The site on this Streptomyces DUF402 domain-containing protein poses a mixed chemical problem: a binder must cover aromatic and aliphatic side chains, satisfy exposed backbone groups and accommodate an acidic loop. The starting design is a 63-residue minibinder that engages it mainly through its second and third helices. All structures and binding effects described here are computed and would need testing by experiment.

Target sequence: MTDRPMELRGFAAALAVRLPGTWTSHYHQHAAYPEQFALGNRVWDLGHVHWAVTQFVLRHDAELNGSHGQRLYVIERPLKPGQFLVTPLQPSVEIDYFDDVDEPSGIAVPGDPARAAAAVARRLLPRYQHALAAVRRNSPTARTGQPAPSTRNTLPLADGLPTRPSSGHAPYLR

Starting binder sequence: MFEIGKKLLDGVIEEYNKAKKRAEKAAIVRAGFTFLFNLAIMAGDKKLKEYLNEKYQKYRKVR

Modelled complex:
Amino acid sequence: MTDRPMELRGFAAALAVRLPGTWTSHYHQHAAYPEQFALGNRVWDLGHVHWAVTQFVLRHDAELNGSHGQRLYVIERPLKPGQFLVTPLQPSVEIDYFDDVDEPSGIAVPGDPARAAAAVARRLLPRYQHALAAVRRNSPTARTGQPAPSTRNTLPLADGLPTRPSSGHAPYLR
Amino acid sequence: MFEIGKKLLDGVIEEYNKAKKRAEKAAIVRAGFTFLFNLAIMAGDKKLKEYLNEKYQKYRKVR
């Protein structure tokens, strides 16, 4: 019986167990709107999902963590009850790593987790994994043959911010 | 807030047009529109939000 759409928490968990590979789901309820301020910069989508996270007050979201640093972001589709949006998150690296990389972007999926997982596996994961591999080939380690030091702030919002350019000019927006 | 937002958007578009690499253009519009939409929503400025959304349609889907 399917007379109620699946809630986001349950949908994200059901999606995670049905995707190829090993995935965990993490549901988060927003205490206030500013908690979503960074999401437009975190989603690896400058289309439908970027529009959704910048046009609507979300109140909650979910992330799926996969192997090899894969991270997917899941929200209810605004204005379409019972559907969801799924998009990769941007890797937290310098802008030069994205040279000549095709953005994978997100997709809209049905509220049935089995159908959603099939759609994600067929339409999203190949583009995402290709884009992620391209970002990694652009890393200083791949381009120069030298290992890059791995250092990271532990704050989640800071981890989601893009690398800023040098501060030698007037400040950019944001 | 509307006039301030329009001026800030002009700056974002100027930087977008000056950038040469696709990734730089995407980063500029991603950050600029994210900031400006947050500003419009927090201020409750519906006119600014509508204006931003109209301009945004041109720049989304940078790939």

Substitutions always refer to the binder. Each mutant is compared with the parent sequence, meaning the best design so far.

What p.Phe33Tyr and p.Thr34Val do together is sharply reduce predicted binding. On helix 2, binder Phe33 only grazes target His50, and tyrosine makes no lasting contact. Valine keeps the packing of binder Thr34 against target Gly40 and Asn41 but lacks the hydroxyl for its hydrogen bond to His50, a plausible cost.

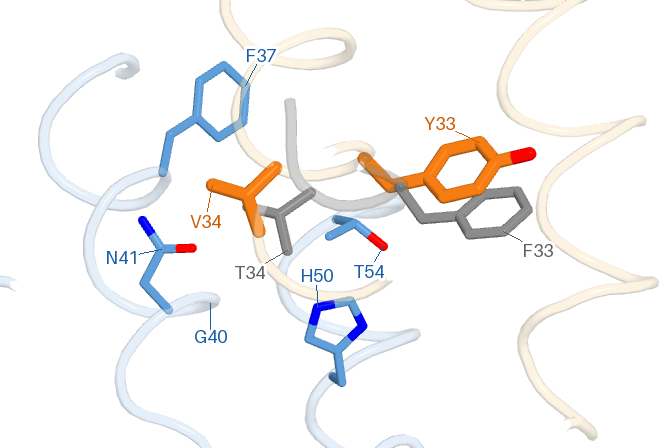
Binder p.Thr34Val and p.Phe33Tyr near target Gly40, Asn41 and His50, with old side chains gray, new ones orange and target residues blue. These views use one predicted model apiece and draw its polar contacts as dashes; only those that persist from model to model count as bonds in the text.

Predicted affinity with p.Ala23Asp and p.Arg60Trp falls far below that of the parent sequence. No reliable pose emerges. Aspartate may be repelled where binder Ala23 meets target Phe98, beside the acidic loop, while tryptophan replaces the helix 3 arginine that hydrogen-bonds to the target Gly47 backbone.

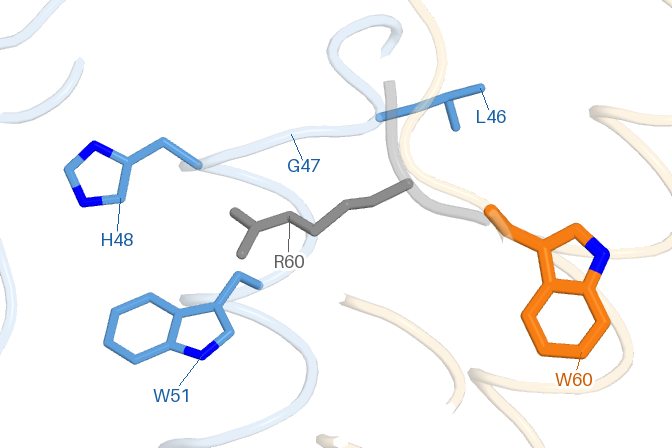
Binder p.Arg60Trp near target Leu46, Gly47 and Trp51.

The pairing of p.Arg30Ser and p.Met42Phe seems to hurt modelled binding badly. Binder Arg30 reaches from helix 2 across target Gly40, Asn41, Leu46 and Gln90, bonding to the Val43 backbone and Glu103. The short serine manages only a hydrogen bond to the target Gly40 backbone. Binder Phe42 keeps methionine's contact with target Phe37 but loses Tyr33.

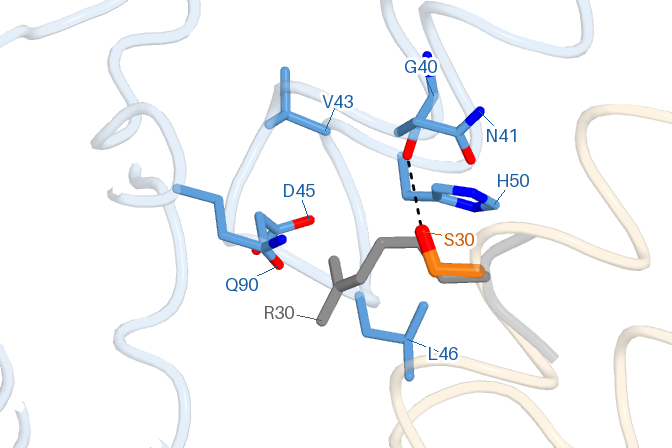
Binder p.Arg30Ser near target Gly40, Val43 and Leu46.

Combining p.Arg30Ala with p.Asn38Lys greatly weakens predicted binding. The complex cannot be placed with confidence. Alanine lacks arginine's reach and charge, and lysine probably cannot reproduce the hydrogen bonds from binder Asn38 to target Tyr33 and the Phe37 backbone.

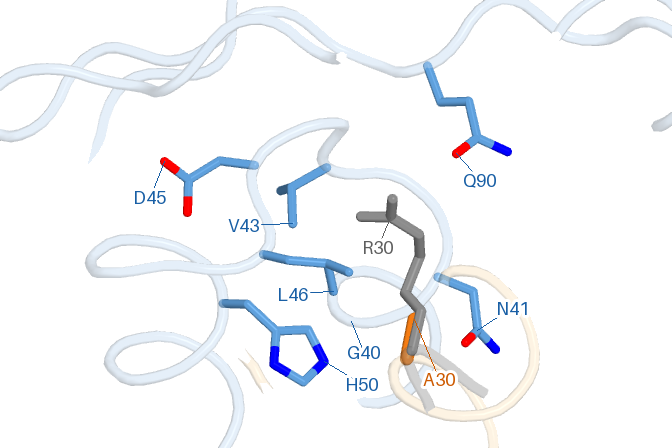
Binder p.Arg30Ala near target Asn41, Val43 and Gln90.

Computed affinity with p.Phe35Leu and p.Met42Val shows no real departure from the parent sequence, which is retained. Binder position 35 makes no persistent contact either way. Valine at 42 still rests against target Tyr33 and Phe37, suggesting that a smaller hydrophobic group suffices.

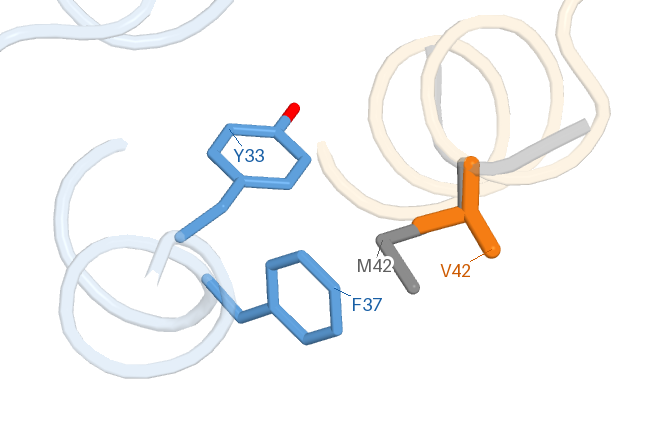
Binder p.Met42Val beside target Tyr33 and Phe37.

The mutant with p.Arg30Gln and p.Val62Phe appears much weaker in the predictions. Its pose is uncertain. Glutamine removes the charge that pairs with target Glu103, and phenylalanine adds bulk where the binder's tail touches target Leu46; either could be responsible.

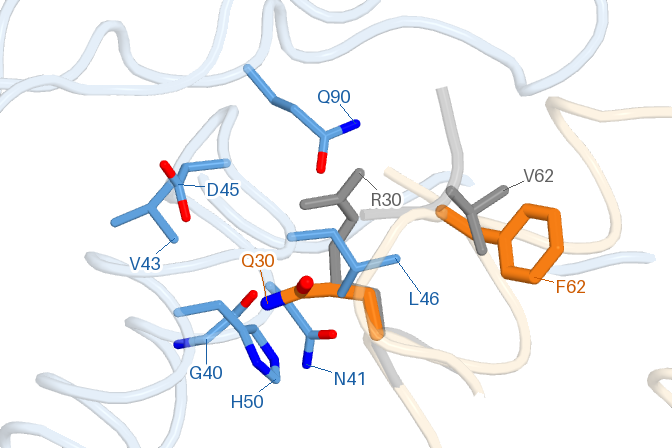
Binder p.Arg30Gln and p.Val62Phe, overlaid on the earlier pose, with target Val43, Leu46 and Gln90.

The effect of p.Leu8Gln with p.Lys21Ile is a large drop in expected binding. Binder position 8, on helix 1, stays off the interface. In the following loop, isoleucine gives up the salt bridge from binder Lys21 to target Asp99, and binder Arg30 also loses target Glu103. Poorer charge pairing is a likely contributor.

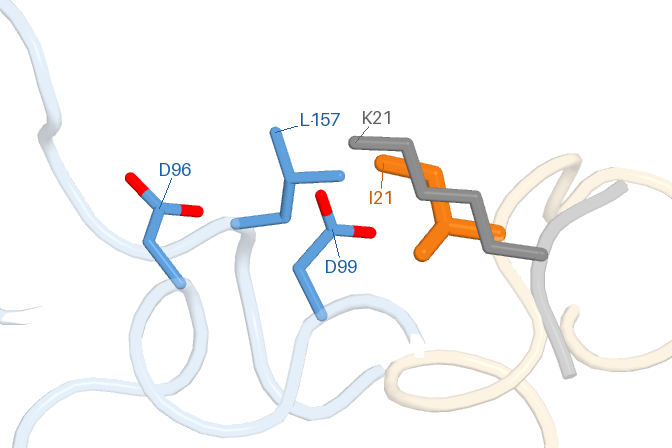
Binder p.Lys21Ile near target Asp96 and Asp99.

Predicted affinity declines with p.Arg22Ile and p.Lys49Tyr. Isoleucine abandons the bonds from binder Arg22 to the target Val101 backbone and Asp102. On helix 3, tyrosine replaces lysine's hydrogen bond to the target Gln55 backbone with packing and a hydrogen bond to that residue itself. The pose shifts, and the exchange apparently does not compensate.

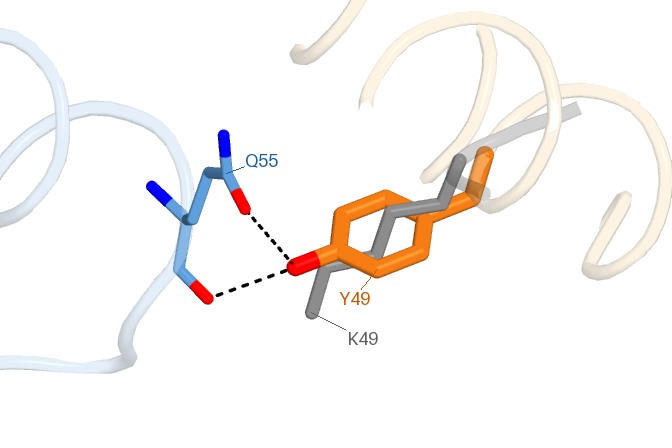
Binder p.Lys49Tyr beside target Gln55.

Together, p.Ala23Ser and p.Arg30Lys seem to help modelled binding, and this mutant becomes the parent sequence. Serine keeps alanine's contact with target Phe98 and adds a hydrogen bond to Asp99. Lysine loses arginine's salt bridge to target Glu103 but hydrogen-bonds to Gln90 and the Val43 and Trp44 backbones, a setting that may suit its compact ammonium group. In the shifted pose, binder Lys21 and Arg22 gain salt bridges to target Asp96 and Glu103, respectively.

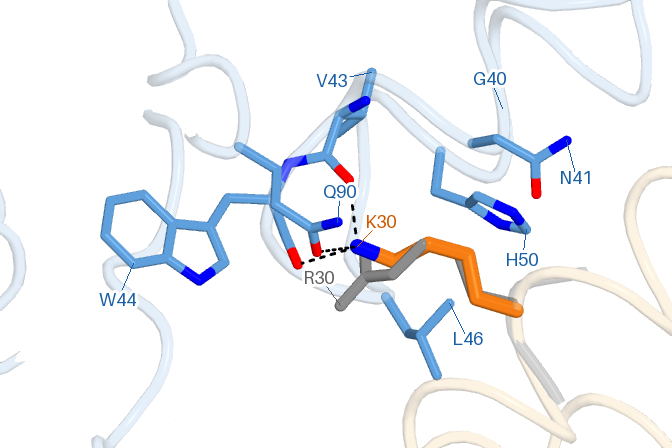
Binder p.Arg30Lys among target Val43, Trp44 and Gln90.

What p.Ser23Tyr and p.Lys30Arg do is lower predicted binding. Tyrosine spreads over target Ile95, Asp96, Phe98 and Asp99 but loses serine's hydrogen bond. Arginine regains target Glu103 while giving up the hydrogen bonds to Trp44 and Gln90. The pose moves, and binder Lys21 parts from target Asp96.

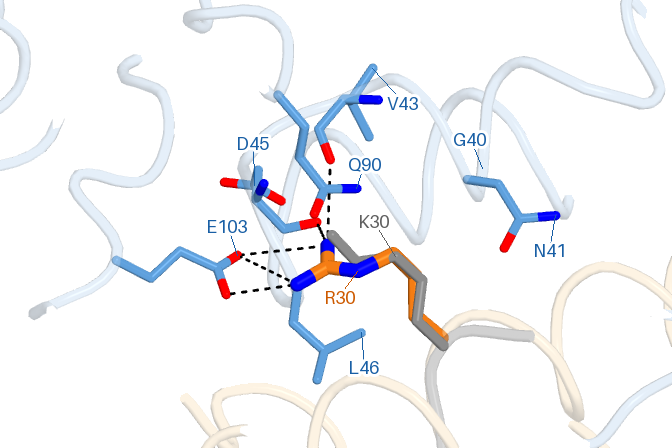
Binder p.Lys30Arg near target Val43, Asp45 and Glu103.

Computed affinity also declines with p.Lys18Ser and p.Lys30Arg. Neither residue at binder position 18, on helix 1, holds a target contact. Arginine bonds to the target backbone from Val43 to Asp45 but loses Gln90, and binder Arg60 releases target Leu46. This supports a preference for lysine at 30 without isolating it.

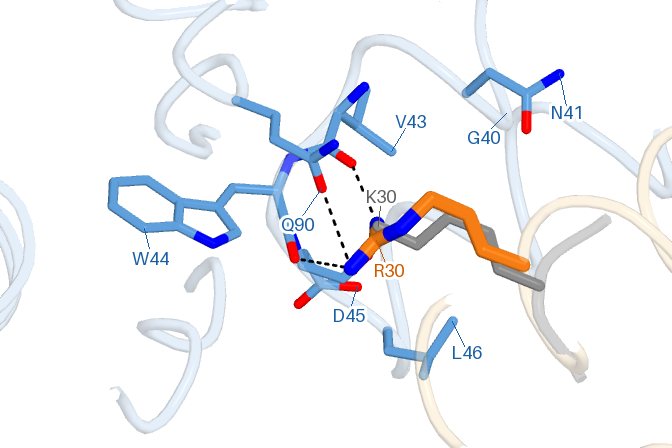
Binder p.Lys30Arg near target Trp44, Asp45 and Gln90.

The combination of p.Ala26Gly and p.Ile41Glu appears to hurt predicted binding. Glycine removes light contacts with target Leu46 and Glu103 and may loosen helix 2. Glutamate keeps isoleucine's contact with target Tyr33 but loses Gln55, and the pose shifts; a charge may be poorly suited to this packing role.

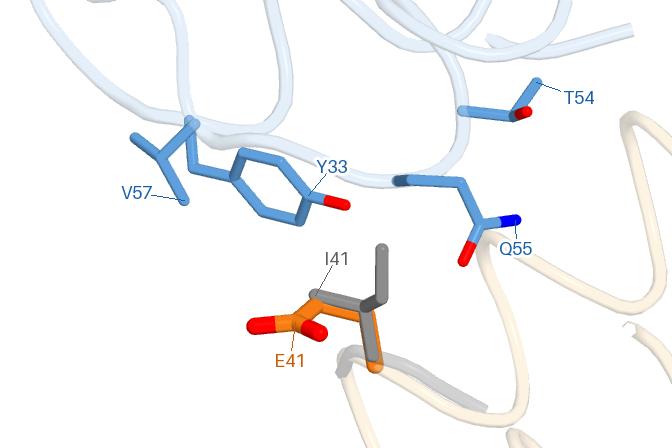
Binder p.Ile41Glu near target Tyr33 and Gln55.

Introducing p.Lys30Pro and p.Lys49Glu severely reduces expected binding. No dependable pose results. Proline removes the lysine's bonds to the target loop and probably distorts helix 2, while glutamate cannot donate lysine's hydrogen bond to the target Gln55 backbone.

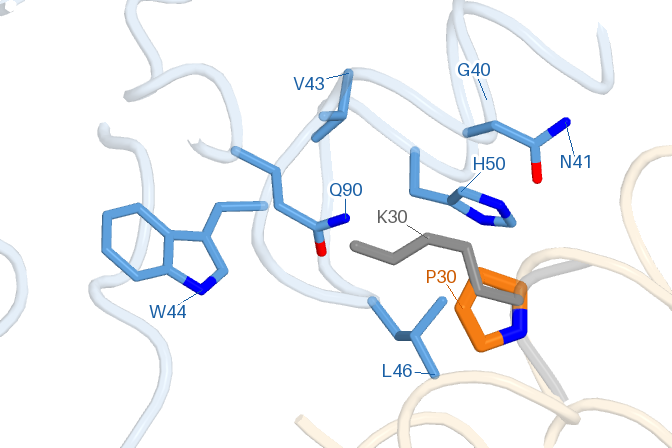
Binder p.Lys30Pro, overlaid on the earlier pose, near target Val43, Trp44 and Gln90.

Predicted affinity with p.Ile41Tyr and p.Tyr56Phe is about level with the parent sequence, which stays in place. In a shifted pose, binder Tyr41 keeps target Tyr33 and trades Gln55 for Val57 and His169. On helix 3, binder Phe56 loses the hydrogen bond to target His50 but still packs there, exchanging Trp51 for Leu46. Gains and losses may cancel.

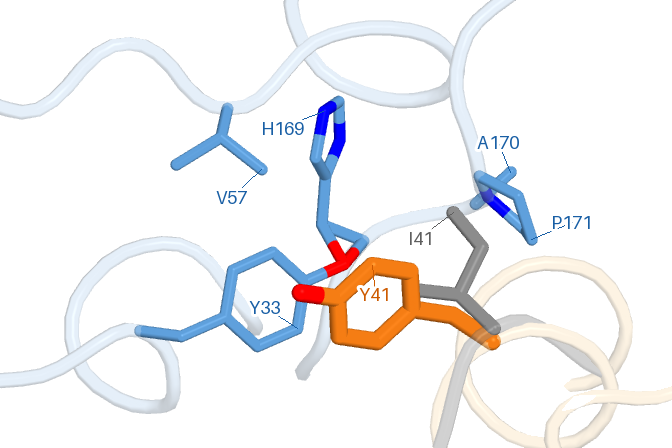
Binder p.Ile41Tyr near target Tyr33, Val57 and His169, with the old binder overlaid on the new pose.

The mutant carrying p.Ser23Tyr and p.Thr34Met seems far weaker in modelled binding. Tyrosine again sacrifices the hydrogen bond to target Asp99. Methionine packs more widely, reaching target Phe37 and Val53, but loses threonine's hydrogen bond to His50. Binder Lys30 leaves target Gly40 and Asn41 as the pose changes, suggesting that the added bulk displaces helix 2.

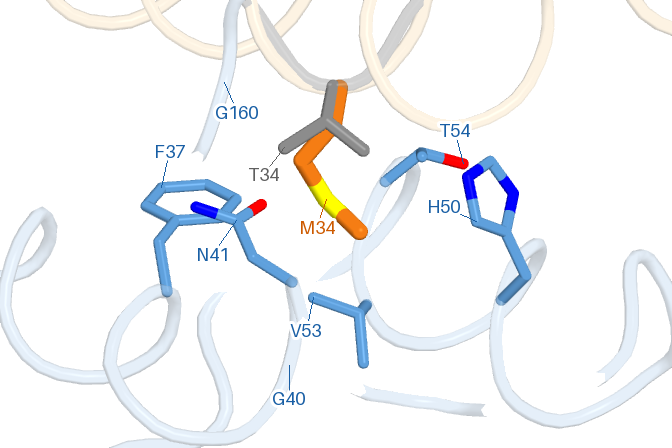
Binder p.Thr34Met near target Phe37, His50 and Val53, with the old binder overlaid on the new pose.

What p.Ala27Arg and p.Lys30Gln produce is a steep fall in predicted binding. Arginine packs against target Ile95, which alanine only brushes. The neutral glutamine hydrogen-bonds to the target Gly40 and Val43 backbones but loses Trp44 and Gln90, and the pose shifts. The result is consistent with a need for positive charge at binder position 30.

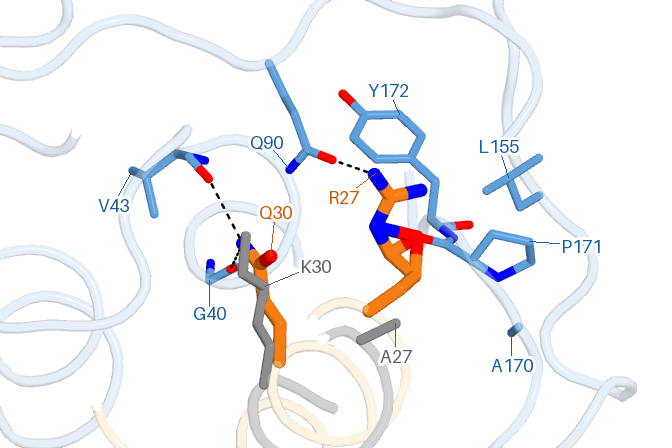
Binder p.Lys30Gln and p.Ala27Arg near target Gly40, Val43, Gln90 and Tyr172.

Computed affinity improves with p.Ala26Arg and p.Ala31Gln, and both are carried forward. Both helix 2 alanines make only glancing contacts. Binder Arg26 packs against target Leu46 and forms a salt bridge to Glu103, which binder Arg22 relinquishes, while binder Gln31 reaches target His169. Arginine's aliphatic stem and charged tip appear well matched here, although either substitution could supply the gain.

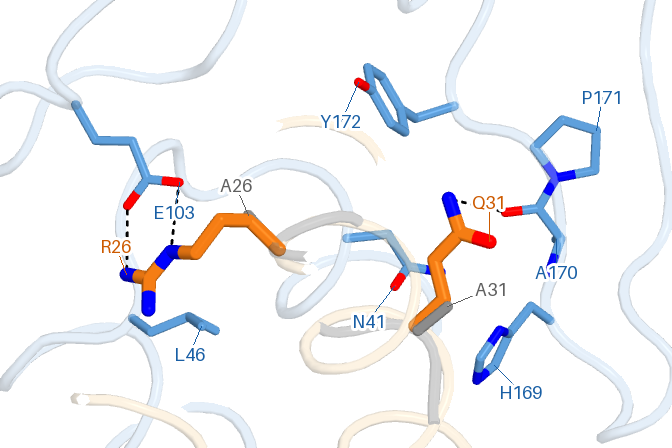
Binder p.Ala31Gln and p.Ala26Arg near target Leu46, Glu103 and His169.

Adding p.Leu8His and p.Lys55Tyr seems to help predicted binding, and both are kept. Neither binder position, on helices 1 and 3 respectively, holds a target contact before or after, so the contacts do not explain the gain.

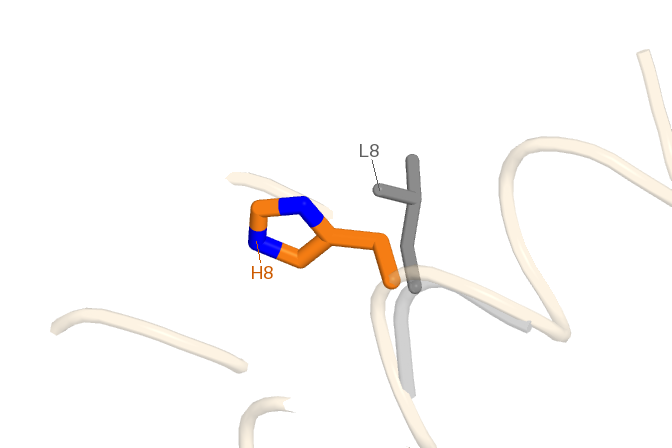
Binder p.Leu8His, with no target residue close enough to be drawn.

This mutant is the best overall, with a confidently modelled interface and far better predicted binding than the start. It carries p.Leu8His, p.Ala23Ser, p.Ala26Arg, p.Arg30Lys, p.Ala31Gln and p.Lys55Tyr.

Final binder sequence: MFEIGKKHLDGVIEEYNKAKKRSEKRAIVKQGFTFLFNLAIMAGDKKLKEYLNEYYQKYRKVR

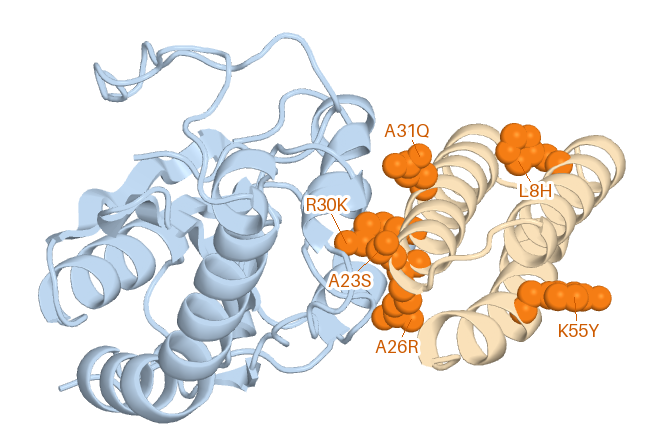
The final complex, with the target pale blue, the binder pale orange and side chains that differ from the start as orange spheres.

The predictions favor a long, positively charged side chain at binder position 30, preferably lysine, directed at target Gln90 and the Val43 and Trp44 backbones. They also favor binder Lys21 and Arg26 opposite target Asp96, Asp99 and Glu103, and a small residue at 23 against target Phe98. Binder Thr34 and Asn38 supply compact hydrogen-bonding groups for target His50 and Tyr33, while positions 37, 41 and 42 provide hydrophobic packing, with some latitude in size at the last two. On helix 3, the favored arrangement has an aromatic ring at 56 against target His50, with binder Lys49 and Arg60 bonding to the target backbone.

The predictions disfavor short or neutral residues at binder position 30, loss of the hydroxyl at 34, removal of positive charge at 21 or 22, bulk at 23, and acids at 23, 41 or 49. Because every mutant carries paired substitutions, these single-position preferences remain inferences.